Student: An arginine on one of the target's strands meets two acidic residues from the binder's first helix. The target is RNA 2',3'-cyclic phosphodiesterase from Marinobacter, and the binder is a 67-residue minibinder.

Target sequence: MPRLFFGLEIPEAVKASLLQMKTQVAGARWQSRGQLHLTLAFLGQVEEPQVALACDLARGVTRAPFELNVQGLGCFGSPESPKILWAGVSPEDQLREFQQNLANRLTNNGFTLKNPSFKPHITISRFRPPTGSVASLLESHRNTSFGTMPVKDFVLFESTPGAGGSVYTVLERFVLPTHTD

Starting binder: KRLFSLIVKTESGEKLRFIIVEDDNGKEYPFELVKGESKDDFLDELVEIFPFDDEEYEELLRLLKKL

Computed backbone of the complex, before any changes:
């Protein structure tokens, strides 16, 4: 059964900016260019008939395109013992509305989302103990802009194991409807 | 939140291995460790989905050792 999530692809210019954050921190496993993404809804393992249903529900999203600024570093875990180092997005309001629309369509039609709350982020490093601190990185880059990110579509990703961590493959692309008003 | 592991043996004798995350409302989120899947990749995905504190993270590591 494929492991699936809906997410956003990251523009190449923003990826280039994020990759410049790579530095020596004990335990850090920095994401490659191909691994950078923003997760909207994590489905987990999905039976094949449910994949088709998920795609049909995603095609019904009515949210108009919008734009994000990729800005600021944060972490999950403590800064001295991080689990994830990530970049944030702003403003979050439109993204949260979009994510809620997608999530509601899925849950109203029998899907159980594996991410119980939505915290928009782009993971740039994961960590394996023993870990060094990211406190300096967080302080230095609290408000750093990594560029703008137009949201004109979203994708269904399949996650598979790879030698350097998970490999993400686009299975389907969903273009957001163009405004006519 | 609480963590526990589950091993289910199918009628054909196949073992299915799970980590179960229980949120504060008692809702359970099963995550199957698929045969041949890297434990490191599985761990990476879980910690992105759930913000674990240090105690919870150590319990997750302990449970993964058993699977």

What surrounds that arginine?

Tutor: It is Arg126, part of a positively charged surface with the target's Arg3, Arg29, Lys83 and Arg128. Target Phe42, Ile84 and Pro116 offer nonpolar patches, and the binder's third strand runs alongside target Lys114. All the structures and outcomes here are computed, with nothing measured experimentally.

Student: Step one is K1R+F50M. Binder Lys1 has no lasting contact, while Phe50, in a loop, rests on target Pro116. What happens?

Tutor: The pair comes out ahead in the prediction and becomes the running best. Arg1 stays clear of the target, and Met50 still covers Pro116. Binder Glu37 gains contact with target Pro161, and binder Glu45 hydrogen-bonds to target Ser166. Flexible methionine may ease the fit, though neither substitution is tested alone.

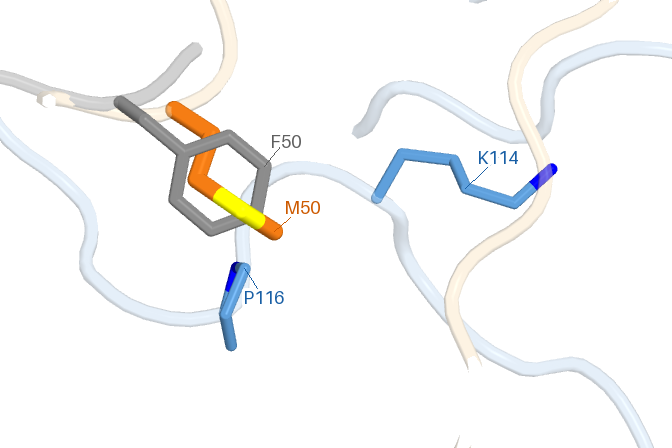
F50M beside target Lys114 and Pro116, with the old side chain gray, the new one orange and target residues blue. Dashes in these pictures mark polar contacts in a single prediction; the text counts only contacts that most of the models share.

Student: What about K9R+E37Q+D44S? Binder Lys9 is off the interface, Glu37 pairs with target Arg3 and touches Pro161, and Asp44 engages target Arg29, Arg126 and Arg128.

Tutor: This is predicted to be harmless but no improvement, so the running best stands. Binder Gln37 keeps Pro161, while Ser44 hydrogen-bonds to Arg29 and leans on Arg126. The lost salt bridges seem dispensable, perhaps because other acids remain nearby.

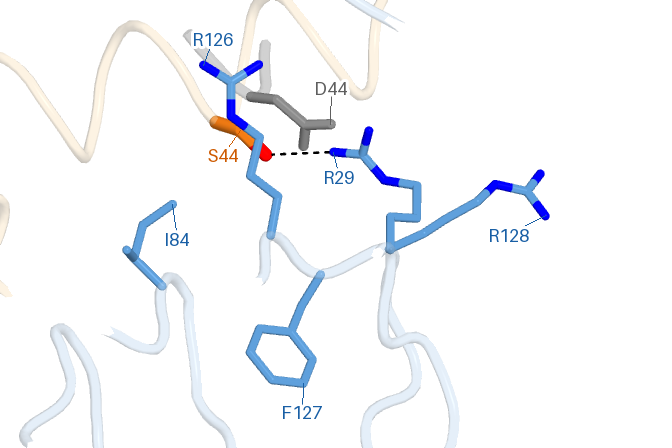
D44S with target Arg29, Arg126 and Arg128.

Student: Next is D40Y+E48Y, both in the first helix. Binder Asp40 forms a salt bridge with target Arg128; Glu48 forms one with target Arg126 and hydrogen-bonds to Thr123.

Tutor: It is predicted to diminish binding greatly, and no reliable placement of the binder emerges. Replacing acids with bulky rings probably costs both charge attraction and fit.

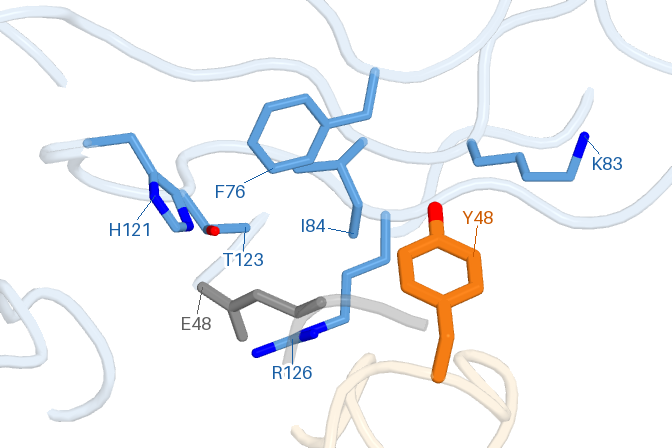
E48Y laid onto the earlier pose, near target Ile84, Thr123 and Arg126.

Student: And F31I+E45R? Binder Phe31, on the third strand, lies against target Lys114. Binder Glu45 pairs with target Arg3 and hydrogen-bonds to Ser159 and Ser166.

Tutor: That falls far behind in the prediction. The binder shifts, Ile31 has no stable contact, and Arg45 lies on target Phe42. A positive charge probably sits poorly near Arg3, and losing the aromatic ring may add to the cost.

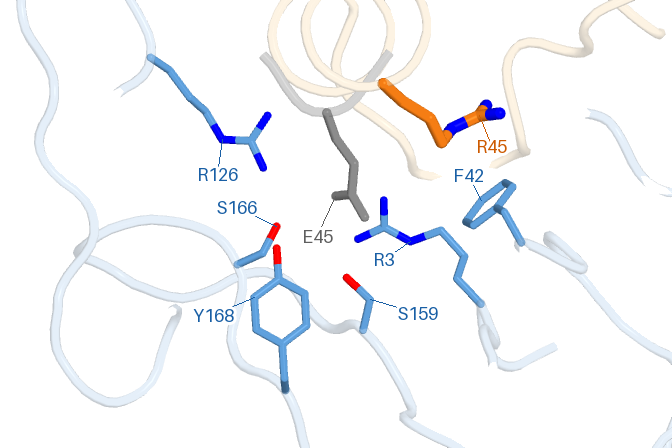
E45R among target Arg3, Phe42, Ser159 and Ser166.

Student: How does K27W+L43V fare? Binder Lys27 only grazes target Thr112, and Leu43 just brushes target Arg128.

Tutor: It is predicted to be harmful. Neither replacement holds a contact, and binder Glu37 leaves target Pro161. Such faint contacts explain little, though valine is generally less favorable in a helix than leucine.

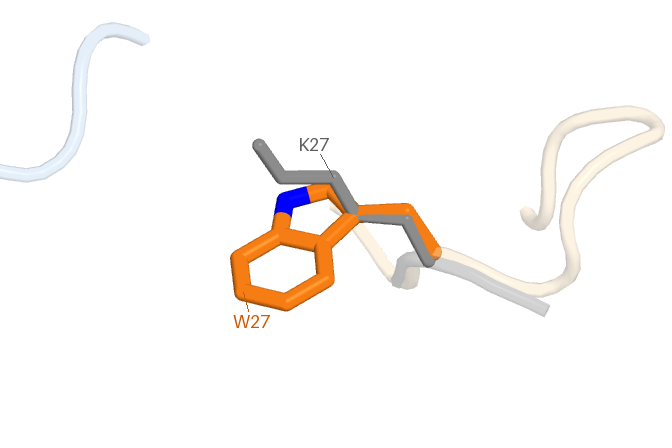
K27W, with the old binder laid onto the new pose and no target residue close enough to draw.

Student: Then comes D44S+I49A+F52L. Binder Asp44 engages the target's arginines, Ile49 sits against target Phe42, Lys114 and Asn115, and Phe52 has no regular contact.

Tutor: This is predicted to boost binding, and all three join the running best. Binder Ser44 hydrogen-bonds to target Arg29, Ala49 keeps Phe42 and Asn115, and Leu52 grazes target Lys83. Binder Phe31 now meets target Phe42, and binder Asp41 pairs with target Arg126, although binder Glu48 loses its hydrogen bond to Thr123. Smaller side chains may let the helix settle better, but the credit belongs to the set.

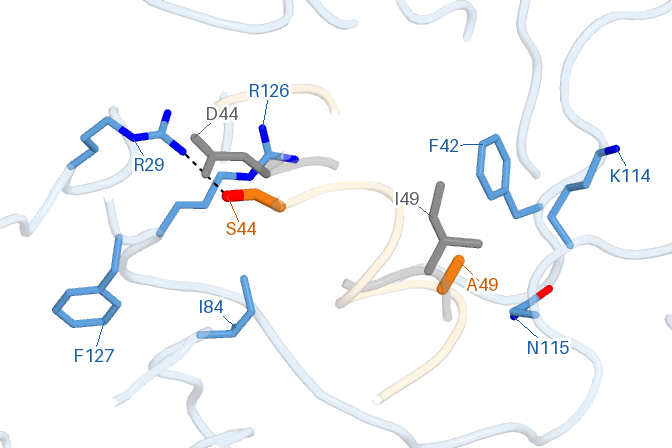
D44S and I49A with target Arg29, Phe42, Asn115 and Arg126.

Student: From there, S44N+M50W? Binder Ser44 touches target Arg29 and Arg126, and Met50 covers target Pro116.

Tutor: The prediction puts it far behind. Binder Trp50 keeps Pro116 and hydrogen-bonds to the target's Lys114 backbone, while Asn44 makes a backbone hydrogen bond with Arg126. However, binder Asp40 loses its backbone bond with target Arg29, and Asp41 its salt bridge to Arg126. The added bulk may unseat the helix.

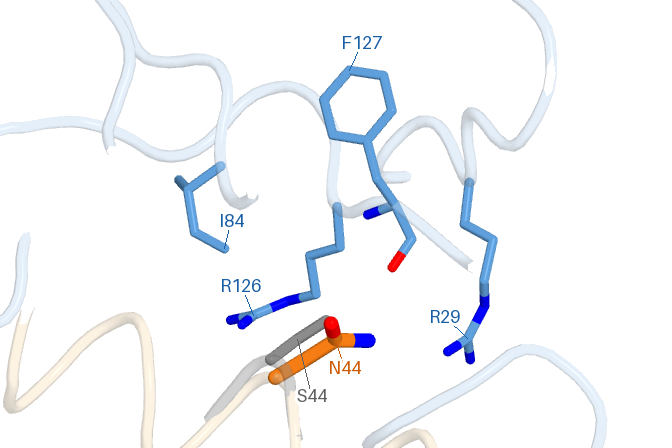
S44N beside target Arg29 and Arg126.

Student: What of D41E+E48N? Binder Asp41 pairs with target Arg29 and Arg126. Glu48 also pairs with Arg126, while resting on target Ile84 and Thr123.

Tutor: It is predicted to diminish binding. Binder Glu41 turns to target Gly165, and Asn48 keeps Ile84 and hydrogen-bonds to target His121 and Thr123. These bonds apparently cannot replace the salt bridges. Even a substitution that preserves charge can change partners.

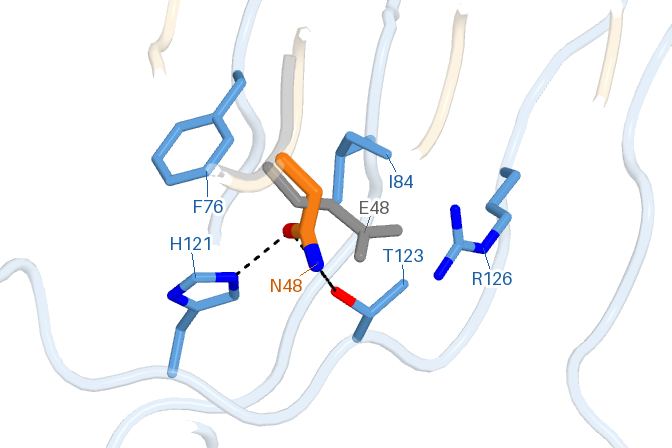
E48N near target Ile84, His121, Thr123 and Arg126.

Student: And E45D+E48K? Binder Glu45 now pairs with target Arg3 and Arg126, and Glu48 shares Arg126.

Tutor: The pair is predicted to be very harmful, leaving the binder's position uncertain. Aspartate may be too short to reach its partners, and lysine would bring like charges together at Arg126.

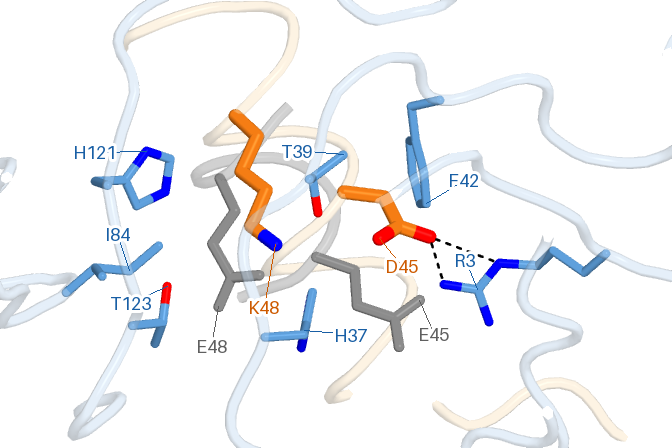
E48K and E45D with target Arg3, Phe42, His121 and Thr123.

Student: How about V34A+D54G? Binder Val34 lightly touches target Arg3, Gln45 and Pro161. Asp54, in the second helix, pairs with target Lys83.

Tutor: It comes out behind in the prediction. Binder Ala34 still brushes Arg3 and Pro161, but Gly54 holds nothing. The missing salt bridge is a plausible cause, and glycine also tends to loosen helices.

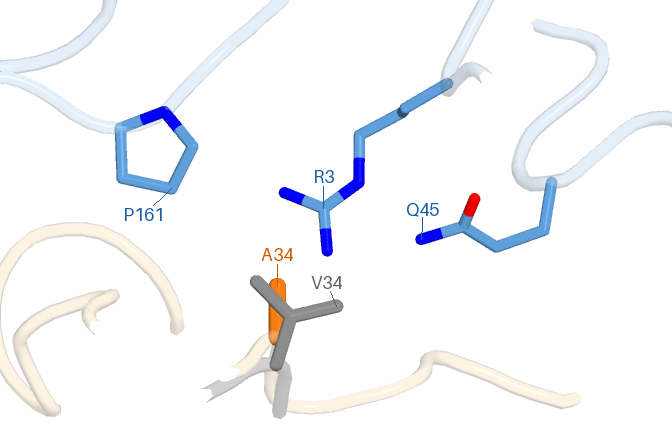
V34A beside target Arg3, Gln45 and Pro161.

Student: Now E37Q+A49K. Binder Glu37 meets target Arg3 and Pro161, and Ala49 sits against target Phe42 and Asn115.

Tutor: A large drop in binding is predicted. The binder shifts, neither new residue keeps a contact, and binder Phe31 leaves Phe42. Since E37Q was tolerated in step two, suspicion falls on lysine, a long, charged side chain in a partly nonpolar spot.

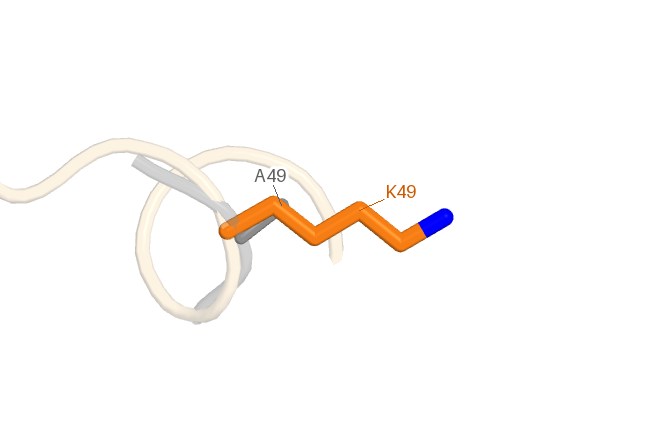
A49K, with the old binder laid onto the new pose and no target residue near enough to show.

Student: What does E32M+S44M+E45Q do? Binder Glu32 skims target Arg3 and Gln45, Ser44 hydrogen-bonds to target Arg29, and binder Glu45 pairs with target Arg3 and Arg126.

Tutor: It lands far behind in the prediction. Binder Met32 touches target Gln45, Met44 touches Arg126, and the binder's new Gln45 lies on target Arg3 and Phe42 without salt bridges. The backbone bond from binder Pro30 to target Lys114 also disappears. Packing seems a poor trade for these polar links.

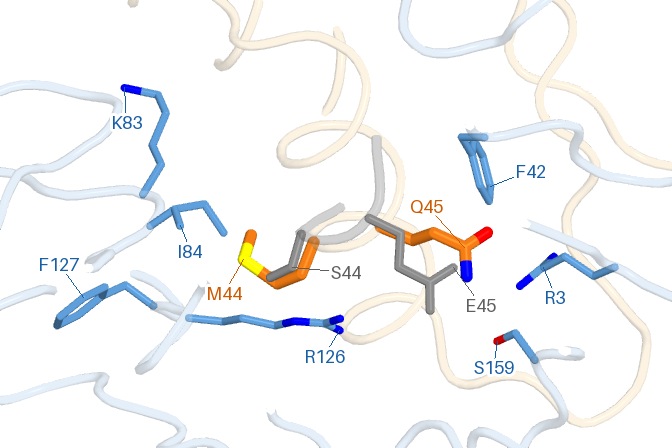
E45Q and S44M among target Arg3, Phe42 and Arg126.

Student: And E32L+E48Q? Binder Glu32 again skims target Arg3 and Gln45, while Glu48 contacts target Ile84, Thr123 and Arg126.

Tutor: This is predicted to be strongly harmful. Binder Leu32 rests on target Gln45, Gln48 moves to target His121, and binder Asp40 and Asp41 lose bonds with target Arg29. Glutamine has nearly the shape of glutamate, which suggests that charge matters at 48, though Leu32 may share the blame.

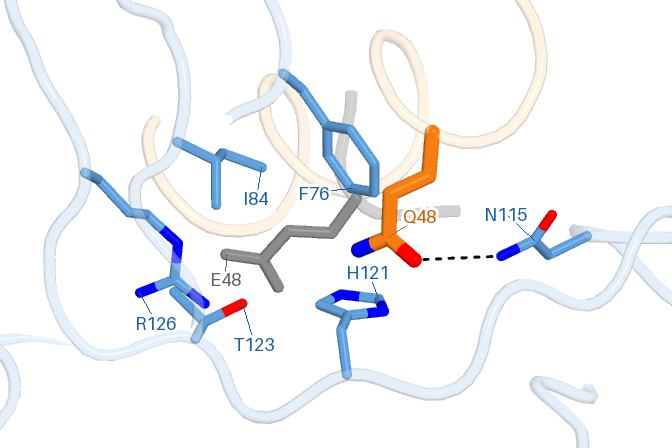
E48Q near target His121, Thr123 and Arg126.

Student: Next, D40P+E45M. Binder Asp40 holds target Arg128 and makes a backbone bond with Arg29, and Glu45 pairs with target Arg3 and Arg126.

Tutor: It is predicted to diminish binding, and the binder docks differently. Binder Pro40 lands on target Pro116, and Met45 on target Phe76 and Lys83. Removing both acids probably weakens the pull toward the arginines.

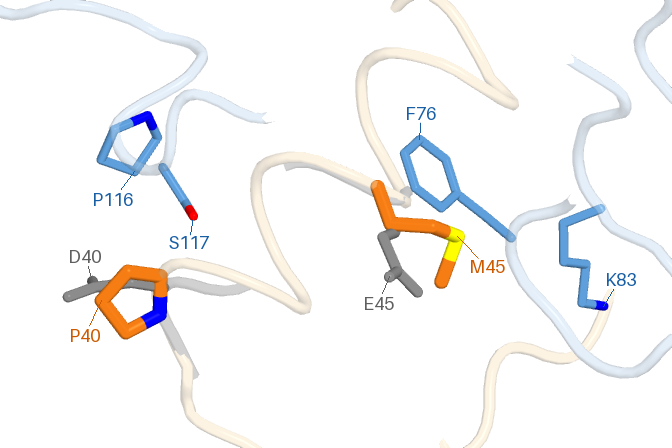
E45M and D40P, with the old binder laid onto the new pose, near target Phe76, Lys83 and Pro116.

Student: What about P30T+E37Q? Binder Pro30 makes a backbone hydrogen bond with target Lys114, and Glu37 meets target Arg3 and Pro161.

Tutor: The pair is predicted to be helpful and becomes the running best. Binder Thr30 keeps the backbone bond, and Gln37 keeps Pro161 without the salt bridge. Binder Glu32 gains a hydrogen bond to target Gln45, Val34 settles on Arg3, and Glu48 regains its bond to target Thr123. Threonine generally suits strands better than proline, which may help, but its effect is not isolated.

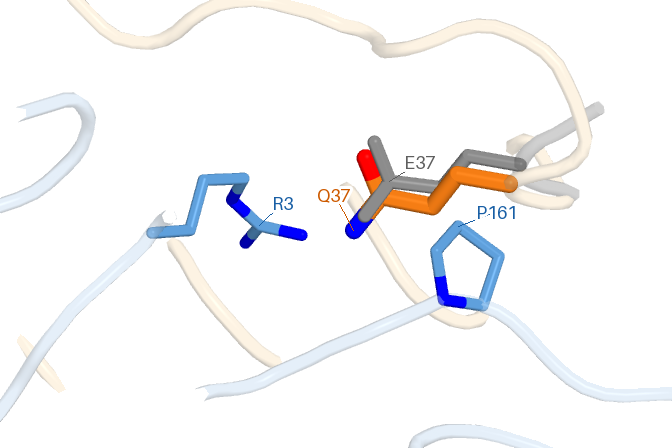
E37Q beside target Arg3 and Pro161.

Student: And K27Q+Y29F+L61K? Binder Lys27 grazes target Thr112, Tyr29 lies on target Thr112 and Pro116, and Leu61 is away from the interface.

Tutor: It comes out behind in the prediction, with a different docking arrangement. Binder Gln27 hydrogen-bonds to the target's Pro129 backbone, Phe29 meets target Arg128 and Pro129, and Lys61 makes no lasting contact. The contacts do not reveal what drives the move.

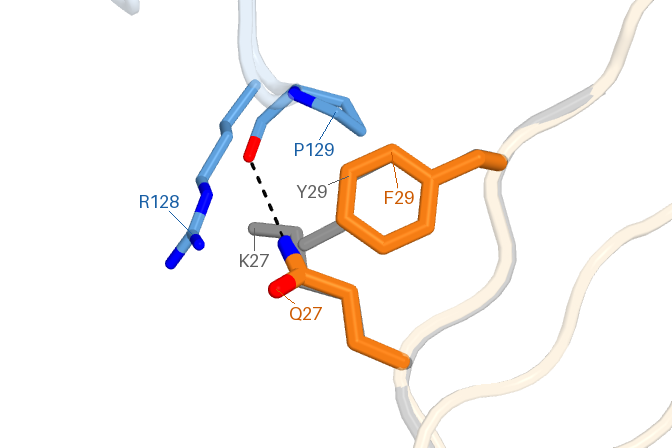
Y29F and K27Q, with the old binder laid onto the new pose, near target Arg128 and Pro129.

Student: How does A49R+P51S do? Binder Ala49 sits against target Phe42 and Asn115, and Pro51 against target Phe76.

Tutor: It is predicted to diminish binding sharply. The binder shifts, with Arg49 touching Phe42 and hydrogen-bonding to target Thr39. Binder Ser51 loses Phe76, and Glu48 lifts off target Ile84 and Thr123. As with lysine, a long positive side chain at 49 seems to displace its neighbors.

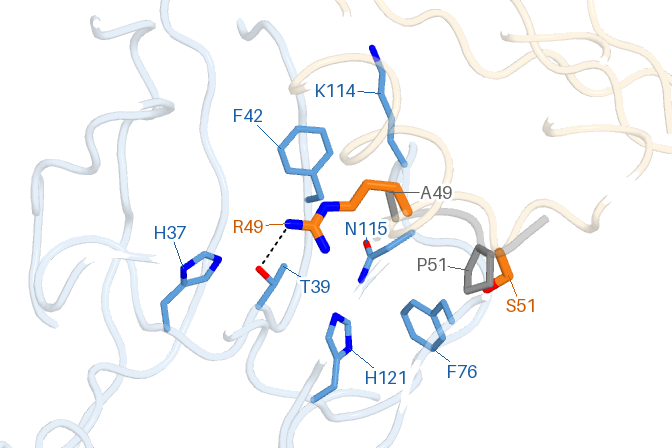
A49R and P51S with target Thr39, Phe42 and Phe76.

Student: And E32W+E48L? Binder Glu32 hydrogen-bonds to target Gln45, while Glu48 contacts target Ile84, Thr123 and Arg126.

Tutor: This falls far behind in the prediction, with no dependable docked structure. Leucine can form neither the hydrogen bond nor the salt bridge of Glu48, and tryptophan may crowd the strand's edge.

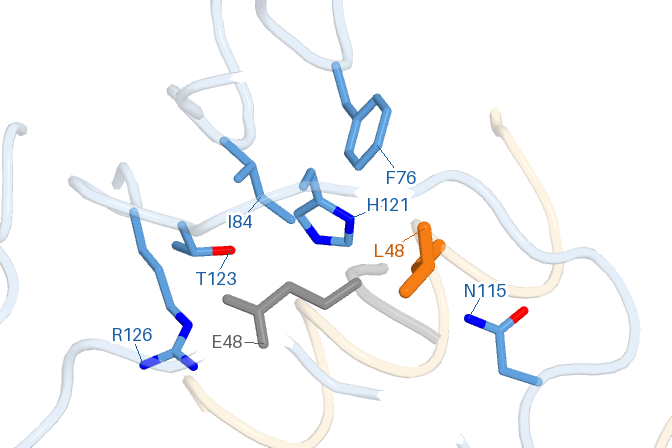
E48L among target Ile84, Thr123 and Arg126.

Student: Which design is best overall?

Tutor: The one from step fifteen, carrying K1R+P30T+E37Q+D44S+I49A+F50M+F52L. It comes out far ahead of the start in the prediction, with a confidently modelled interface.

Final binder: RRLFSLIVKTESGEKLRFIIVEDDNGKEYTFELVKGQSKDDFLSELVEAMPLDDEEYEELLRLLKKL

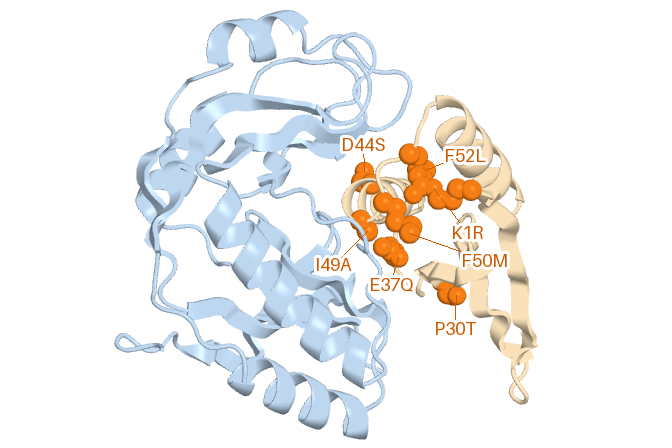
The final complex, with the target pale blue, the binder pale orange and side chains that differ from the start as orange spheres.

Student: So what does this target want from a binder?

Tutor: The predictions favor an acidic helix face, with binder Asp40, Asp41, Glu45 and Glu48 meeting target Arg3, Arg29, Arg126 and Arg128. Every variant replacing Glu45 or Glu48 falls behind, though always alongside other substitutions. Binder Asp54 adds a salt bridge to target Lys83, while charge appears optional at 37 and 44.

They also favor small residues within that helix, serine at 44 and alanine at 49. Around it, binder Tyr29 and Met50 cover target Pro116, Phe31 meets Phe42, and Pro51 meets Phe76. Along the strand, binder Thr30 makes a backbone bond with target Lys114, and Glu32 hydrogen-bonds to target Gln45.

The predictions argue against positive charges at binder positions 45, 48 and 49, and against trading the helix's acids for nonpolar bulk.